# Which substitutions suit an antibody against otoconin-22?

The target is otoconin-22, a phospholipase A2 homolog from Xenopus laevis: TPAQFDEMIKVTTIIYGLANFSDYGCHCGLNNQGMPVDDIDWCCHSQDCCYNKAEMSGCNPVTQTYRFYVEEQKKVECMKASNRCEKMICECDEKAANCFRKELEDYNIYFRNFSSLGACRGPRPFC

The starting binder is an antibody Fv: VH: EVQLVESGGGLVQPGGSLRLSCAASGFTASKFLIHWVRQAPGKGLEWVGLILSSRDVIIYDPKFQDRATISADNSKNTAYLQMNSLRAEDTAVYYCARVRKLSLLYWGQGTLVTVSS VL: DIQMTQSPSSLSASVGDRVTITCRASRDIESYLNWYQQKPGKAPKVLIYYADTLMEGVPSRFSGSGSGTDYTLTISSLQPEDFATYYCLQNLELPYTFGQGTKVEIK

Folding the sequences together gives this model.
Amino acid sequence: TPAQFDEMIKVTTIIYGLANFSDYGCHCGLNNQGMPVDDIDWCCHSQDCCYNKAEMSGCNPVTQTYRFYVEEQKKVECMKASNRCEKMICECDEKAANCFRKELEDYNIYFRNFSSLGACRGPRPFC
Amino acid sequence: EVQLVESGGGLVQPGGSLRLSCAASGFTASKFLIHWVRQAPGKGLEWVGLILSSRDVIIYDPKFQDRATISADNSKNTAYLQMNSLRAEDTAVYYCARVRKLSLLYWGQGTLVTVSS
Amino acid sequence: DIQMTQSPSSLSASVGDRVTITCRASRDIESYLNWYQQKPGKAPKVLIYYADTLMEGVPSRFSGSGSGTDYTLTISSLQPEDFATYYCLQNLELPYTFGQGTKVEIK
């Protein structure tokens, strides 16, 4: 669920002030239009694509829960899933969280709330 | 490795114009905000503006907006700062810089512009 | 625009001294503050970002603190290579603004 993903993000980020990906670039949070602005935003685009695949398989990333644990390098690992949806959704979130951890050093405050500027126009990249 | 190299500085008369270059290597300049910062001799640092050319975003400090033009040539991986109607107070070292870790981490060596008759 | 007031404008100190430099922002900058060191003829070098996070390779005698509008750079035991000019920068919003600088000189 979004709450569990938020927990993953808080655990994997090195800098607490950057934990807010709920409105970043053109694809983070509820945003889903235009070209991604940077590699963090590409992480979000990939998560959107991953969620679309799960939804097409009958899963609901908004409501379905999963469990995860944190390894030594703040790397997130999904627990052994009891069903397919739990596995798919957790893997979407795991990949996104680890993607953010990799790209966080290029976080740019200018892209916080970027979509509200109307700059996220035009086609989005296909999955 | 990430590098930025400024060029195009020199002596110019008041009222003249000059175009500075910021050549980038080790990264695709159009994907990142490229900042311009200047420093008059013996004085502090002053932010001039930025470009994100992949999104056609150019932002200036208002005090330069009527005399400065920031642009880029993505085929050369280079950003430009054009300064017009130059005055003595525009005498400065001009730097370009790129953000990483919430800071201007990568700087060029700077290029000196001297405005004098 | 956010104004940054840095103090003192200069100071004289001896090797081994504890040095404290302050910046005040005209409004809350949410810890989006950098500290830079600059030596003559060189580009600025970032020491600290996000108010208190030390850049890799920067000696541990440098530290940053503060929140809201008031921020401090501390050098716990001044070394000969620390004689330089120091600047704060707010990077919460454009235009980015620097403090006017603090020159740290040998006493």

The site includes the target's helical residues Ile109, Tyr110, Phe111 and Phe114, a loop spanning Met35 to Val37, and the acidic pair Glu105 and Asp106. Numbering runs sequentially along each chain, without an antibody scheme. All structures and outcomes here are computed predictions, with no measurements behind them. Each trial modifies the parent, the best design so far.

## Trial 1

Heavy-chain Leu33 rests on target Tyr110, while light-chain Leu92 grazes target Ile109 and Arg112. Is binding preserved, improved or reduced with phenylalanine in place of Leu33 and isoleucine in place of Leu92?

Greatly reduced, the prediction says. No reliable complex emerges, so contacts cannot explain the loss.

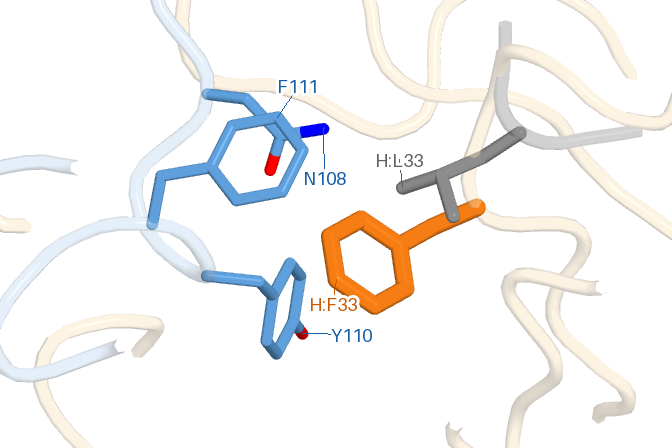
Phenylalanine (orange) in place of heavy-chain Leu33 (gray), with target Asn108, Tyr110 and Phe111 (blue). Only one of the repeated predictions is pictured each time, with dashes for its possible hydrogen bonds; only those that persist from model to model count as bonds in the text.

## Trial 2

Heavy-chain Val57 meets target Tyr110, light-chain Tyr32 meets target Ile109, and light-chain Tyr96 brushes target Asn108 and Ile109. Could glycine in place of Val57, asparagine in place of Tyr32 and tryptophan in place of Tyr96 cost the binder some grip?

Yes, the predicted grip loosens drastically. The binder cannot be placed with confidence, leaving the cause open.

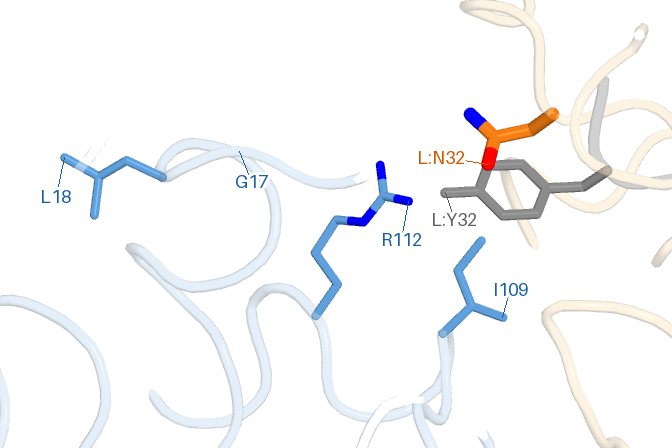
Asparagine in place of light-chain Tyr32, with target Leu18, Ile109 and Arg112.

## Trial 3

Heavy-chain Leu33 touches target Tyr110; heavy-chain Arg55 touches target Val37 and hydrogen-bonds to the target backbone at Met35 and Ala119. How does a variant with phenylalanine in place of Leu33 and lysine in place of Arg55 compare?

It is predicted to bind far more weakly than the parent, with no dependable pose. Sharing heavy-chain Phe33 with trial 1 suggests crowding there, though neither trial isolates it.

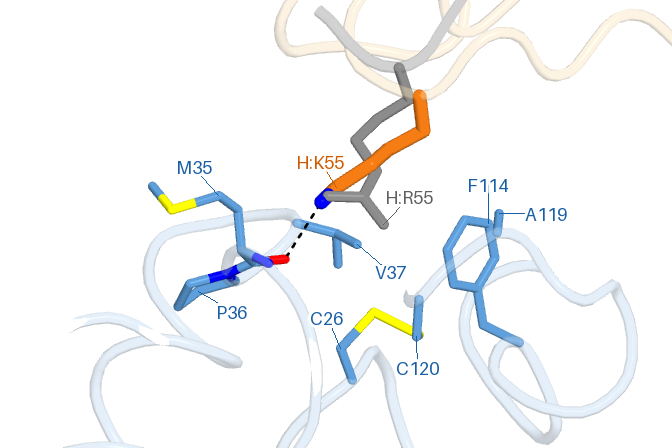
Lysine in place of heavy-chain Arg55, with target Met35, Val37 and Ala119.

## Trial 4

Heavy-chain Val57 lies against target Tyr110, which heavy-chain Ile59 hardly reaches. What would you expect from isoleucine in place of Val57 and leucine in place of Ile59?

Expect stronger binding; both substitutions are carried forward. Both side chains now meet target Tyr110, and heavy-chain Ile57 also reaches target Phe114, probably burying more aromatic surface.

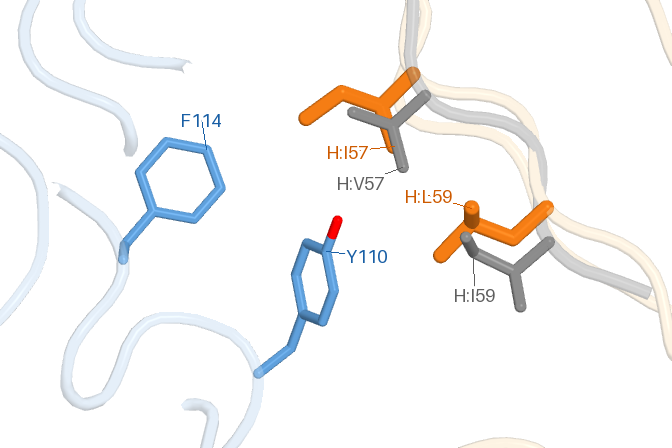
Isoleucine in place of heavy-chain Val57 and leucine in place of heavy-chain Ile59, with target Tyr110 and Phe114.

## Trial 5

Heavy-chain Phe32, Arg55 and Leu59 respectively contact the target's Asp106, its backbone at Met35 and Ala119, and its Tyr110. With tyrosine in place of Phe32 and isoleucine in place of both Arg55 and Leu59, would binding remain the same?

Yes, predicted binding is about equal, and the parent stays. Heavy-chain Ile55 trades hydrogen bonds for packing against target Val37 and Phe114. Heavy-chain Lys31 gains a salt bridge to target Asp39, but the other two substituted positions loosen, so gains and losses may cancel.

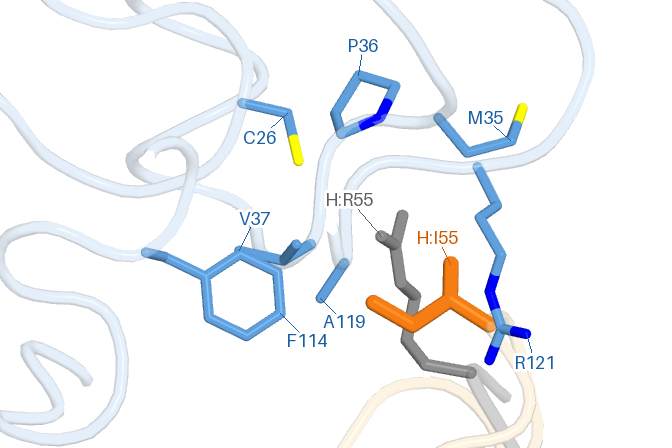
Isoleucine in place of heavy-chain Arg55, with target Met35, Val37 and Phe114.

## Trial 6

Heavy-chain Leu52 sits against target Phe111, and light-chain Tyr49 skims target Ile15. With isoleucine in place of Leu52 and phenylalanine in place of Tyr49, is binding tighter or looser?

Looser, as modelled. Heavy-chain Ile52 touches target Tyr110 and Phe111, and light-chain Phe49 settles on target Ile15. Heavy-chain Leu33 loses target Tyr110, which may matter, but the contacts, mostly gains, explain little.

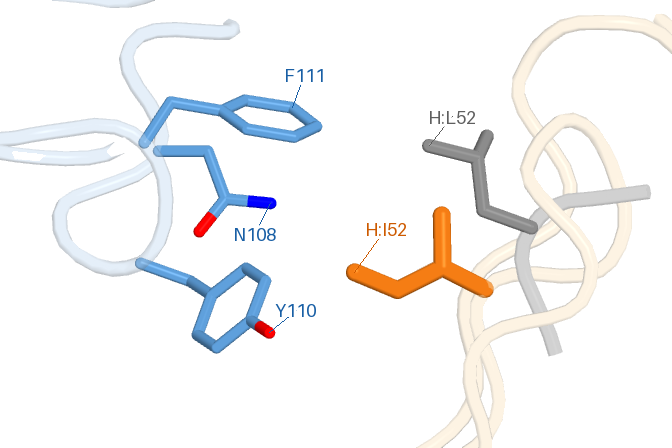
Isoleucine in place of heavy-chain Leu52, with target Asn108, Tyr110 and Phe111.

## Trial 7

Heavy-chain Arg55 hydrogen-bonds to the target backbone, while light-chain Asn91 grazes target Ile109. Is binding preserved, improved or reduced with phenylalanine in place of Arg55 and isoleucine in place of Asn91?

Predicted binding improves, making this the parent. Heavy-chain Phe55 nestles among target Met35, Pro36, Val37, Phe114 and Ala119, while light-chain Ile91 remains marginal. A ring plausibly suits this nonpolar patch, although the two substitutions are not tested separately.

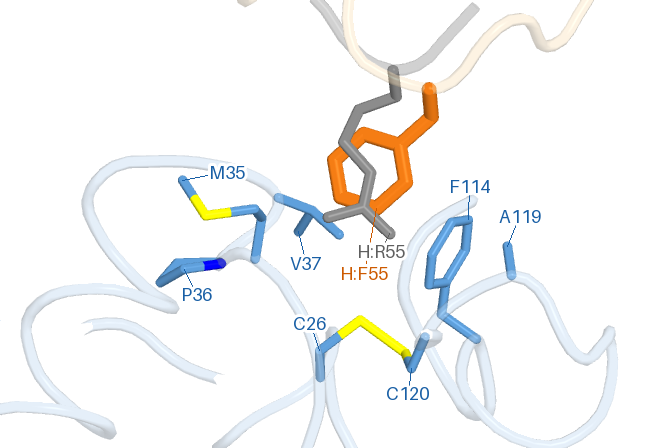
Phenylalanine in place of heavy-chain Arg55, with target Met35, Pro36, Val37, Phe114 and Ala119.

## Trial 8

Heavy-chain Leu52 contacts target Phe111, and light-chain Tyr49 now contacts target Tyr16. Could tyrosine in place of Leu52 and aspartate in place of Tyr49 weaken the grip?

Yes, the computed grip loosens severely, and no trustworthy pose remains. Burying a hydroxyl or a charge could be costly, but that is conjecture.

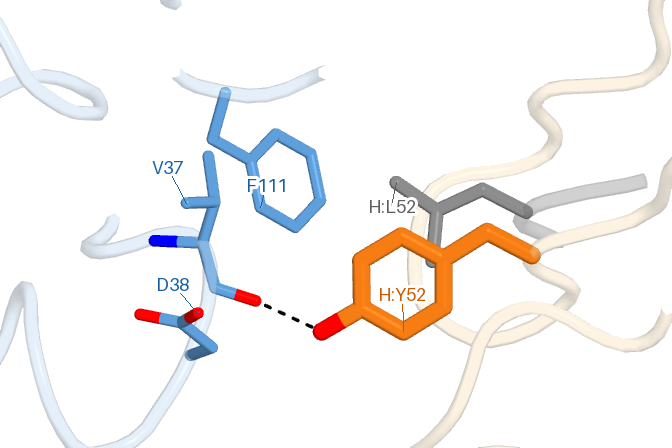
Tyrosine in place of heavy-chain Leu52, with target Val37, Asp38 and Phe111.

## Trial 9

Heavy-chain Phe55 covers the patch around target Val37; light-chain Leu92 skims target Ile109 and Arg112. How does the binder fare with tryptophan in place of Phe55 and phenylalanine in place of Leu92?

It is predicted to bind more weakly than the parent. Heavy-chain Trp55 reaches target Arg121 but gives up target Pro36 and Ala119, while light-chain Phe92 meets target Ile109. Either larger side chain may fit less comfortably.

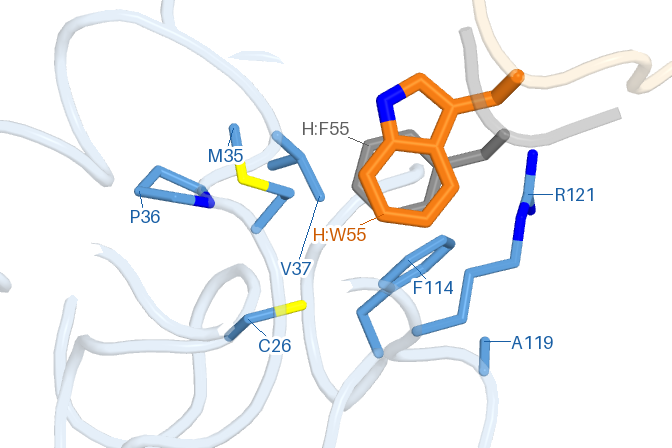
Tryptophan in place of heavy-chain Phe55, with target Met35, Val37, Phe114 and Arg121.

## Trial 10

Heavy-chain Ala29 has no lasting target contact, heavy-chain Leu52 touches target Phe111, and heavy-chain Val99 brushes target Asp106 and Asn108. What would you expect from valine in place of Ala29, phenylalanine in place of Leu52 and isoleucine in place of Val99?

Expect stronger binding, with all three joining the parent. Heavy-chain Phe52 spans target Val37 and Phe111; the other two add no contacts. Heavy-chain Leu33 gains target Phe111 as heavy-chain Ile57 loses target Tyr110. Fuller hydrophobic packing is a plausible reason, though credit belongs to the set.

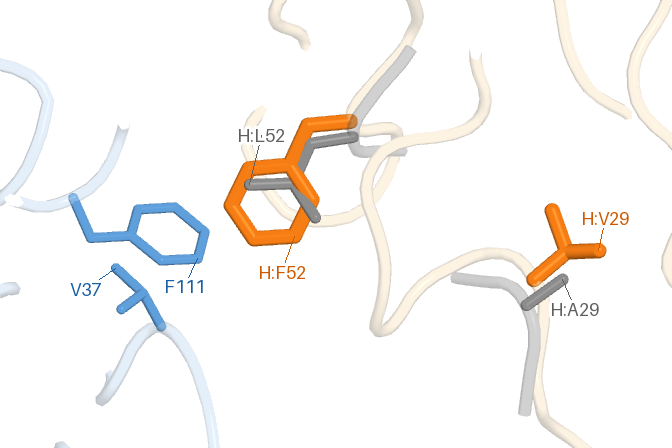
Phenylalanine in place of heavy-chain Leu52 and valine in place of heavy-chain Ala29, with target Val37 and Phe111.

## Trial 11

Heavy-chain Phe55 occupies its nonpolar patch, light-chain Thr53 makes no consistent contact, and light-chain Leu94 meets target Tyr110. With histidine in place of Phe55 and isoleucine in place of both Thr53 and Leu94, would binding remain the same?

Yes, roughly, by prediction, so the parent stands. Heavy-chain His55 keeps most of the ring's contacts and hydrogen-bonds to the backbone of target Met35, perhaps offsetting its polarity. Light-chain Ile94 retains target Tyr110.

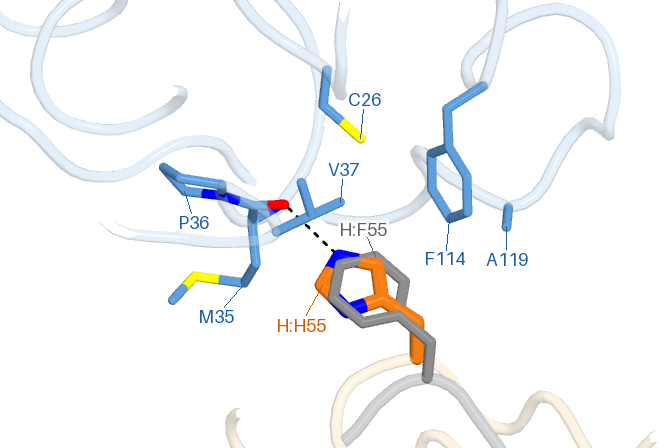
Histidine in place of heavy-chain Phe55, with target Met35, Val37 and Phe114.

## Trial 12

Heavy-chain Lys31 grazes target Val37, heavy-chain Leu102 target Tyr107 and Ile109, and light-chain Tyr96 target Asn108 and Ile109. Would leucine in place of both Lys31 and Tyr96, with methionine in place of Leu102, make binding tighter or looser?

Much looser, according to the prediction. Heavy-chain Met102 presses against target Tyr107, but heavy-chain Arg98 and Arg100 lose their respective salt bridges to target Asp106 and Glu105. Those indirect losses probably outweigh the added packing.

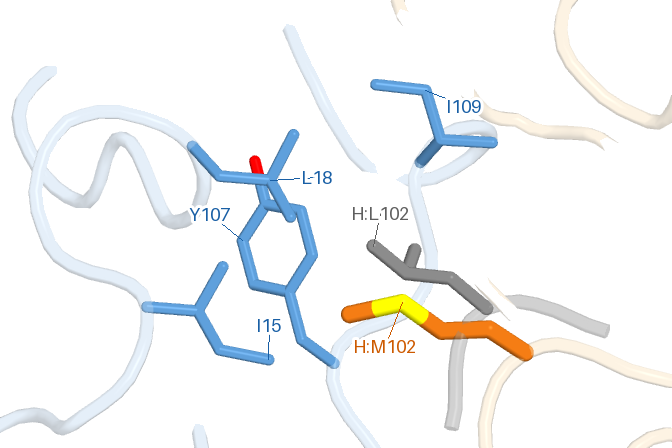
Methionine in place of heavy-chain Leu102, with target Leu18, Tyr107 and Ile109.

## Trial 13

Heavy-chain Phe32 skims target Asp106, and light-chain Tyr32 rests on target Ile109. Is binding preserved, improved or reduced with tyrosine in place of Phe32 and asparagine in place of light-chain Tyr32?

Approximately preserved, as computed; the parent is retained. Both positions keep their contacts. This hints that trial 2 suffers from its other substitutions, although its parent differs.

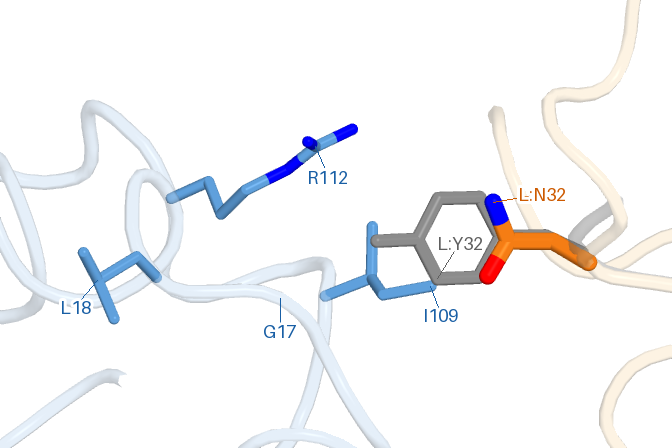
Asparagine in place of light-chain Tyr32, with target Leu18, Ile109 and Arg112.

## Trial 14

Heavy-chain Ile57 lies against target Phe114, while light-chain Ile91 and Tyr96 brush target Ile109. Could asparagine in place of Ile57, leucine in place of Ile91 and arginine in place of Tyr96 cost some grip?

Yes, the modelled grip loosens. The binder docks differently, with heavy-chain Asn57 hydrogen-bonding to the backbone of target Ile15 and light-chain Arg96 pairing with target Glu105. These polar contacts apparently cannot make up for the former arrangement.

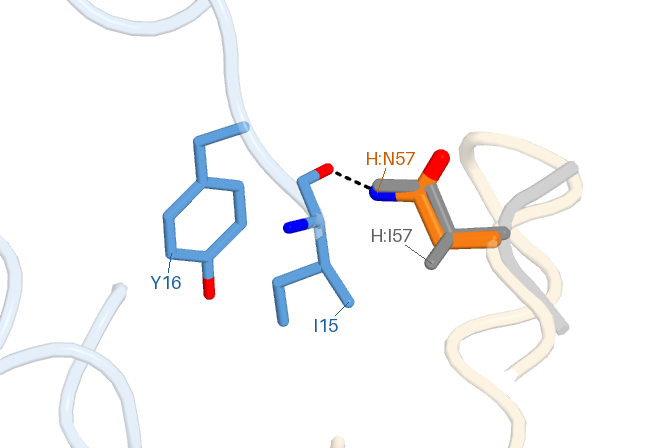
Asparagine in place of heavy-chain Ile57, with target Ile15 and Tyr16 and the parent overlaid on the new pose.

## Trial 15

Heavy-chain Phe55 contacts target Met35, Val37, Phe114 and Ala119; heavy-chain Ile57 meets target Phe114; light-chain Tyr96 grazes target Asn108 and Ile109. How does a variant with serine in place of Phe55, valine in place of Ile57 and leucine in place of Tyr96 compare?

It is predicted to bind far more weakly than the parent. The pose shifts, and heavy-chain Ser55 keeps only target Phe114. Heavy-chain Leu59 leaves target Tyr110, and light-chain Glu30 loses its salt bridge to target Arg112. Serine may be too small, though light-chain Leu96, shared with trial 12, is also suspect.

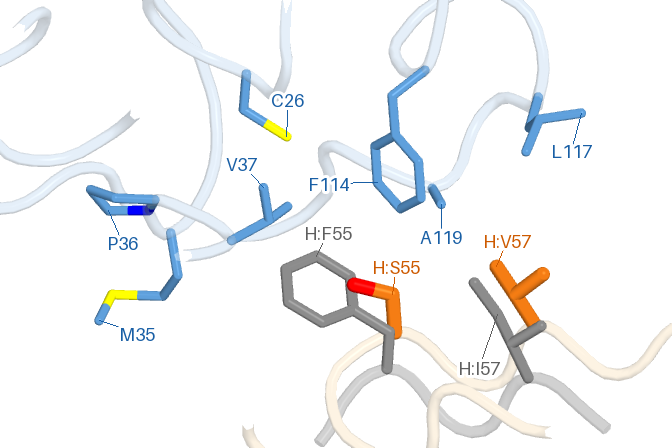
Serine in place of heavy-chain Phe55 and valine in place of heavy-chain Ile57, with target Met35, Val37 and Phe114.

## What does this target want from a binder?

The best design combines trials 4, 7 and 10 and is predicted to bind far better than the start: VH: EVQLVESGGGLVQPGGSLRLSCAASGFTVSKFLIHWVRQAPGKGLEWVGLIFSSFDIILYDPKFQDRATISADNSKNTAYLQMNSLRAEDTAVYYCARIRKLSLLYWGQGTLVTVSS VL: DIQMTQSPSSLSASVGDRVTITCRASRDIESYLNWYQQKPGKAPKVLIYYADTLMEGVPSRFSGSGSGTDYTLTISSLQPEDFATYYCLQILELPYTFGQGTKVEIK

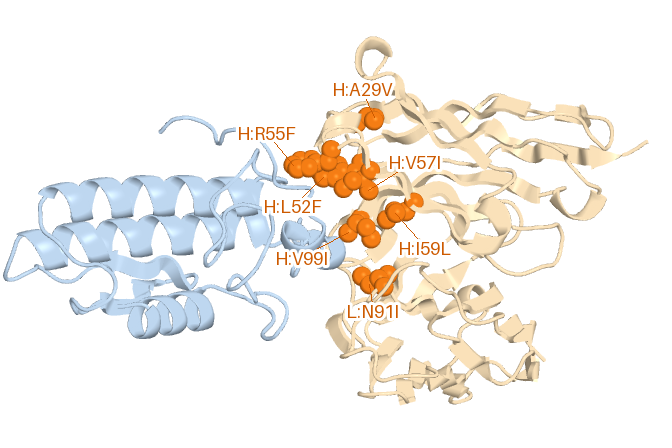
The final complex, with the target pale blue, the binder pale orange and side chains that differ from the start as orange spheres.

The predictions favor hydrophobic coverage of target Val37, Tyr110, Phe111 and Phe114. In the confidently modelled final interface, this comes from aromatic heavy-chain Phe52 and Phe55, aliphatic heavy-chain Leu33, Ile57 and Leu59, and light-chain Leu94. Histidine also appears acceptable at heavy-chain position 55, as does asparagine where light-chain Tyr32 meets target Ile109.

They also favor keeping complementary charges: heavy-chain Arg98, Arg100 and Lys101 against target Glu105 and Asp106, and light-chain Glu30 against target Arg112.

Every trial combines substitutions, so the warnings are tentative. The predictions discourage heavy-chain Phe33, Ile52 or Tyr52, Trp55 or Ser55, and Gly57 or Asn57. Every variant replacing light-chain Tyr49, Leu92 or Tyr96 also loses ground, so a faint contact does not mean a position is free to change.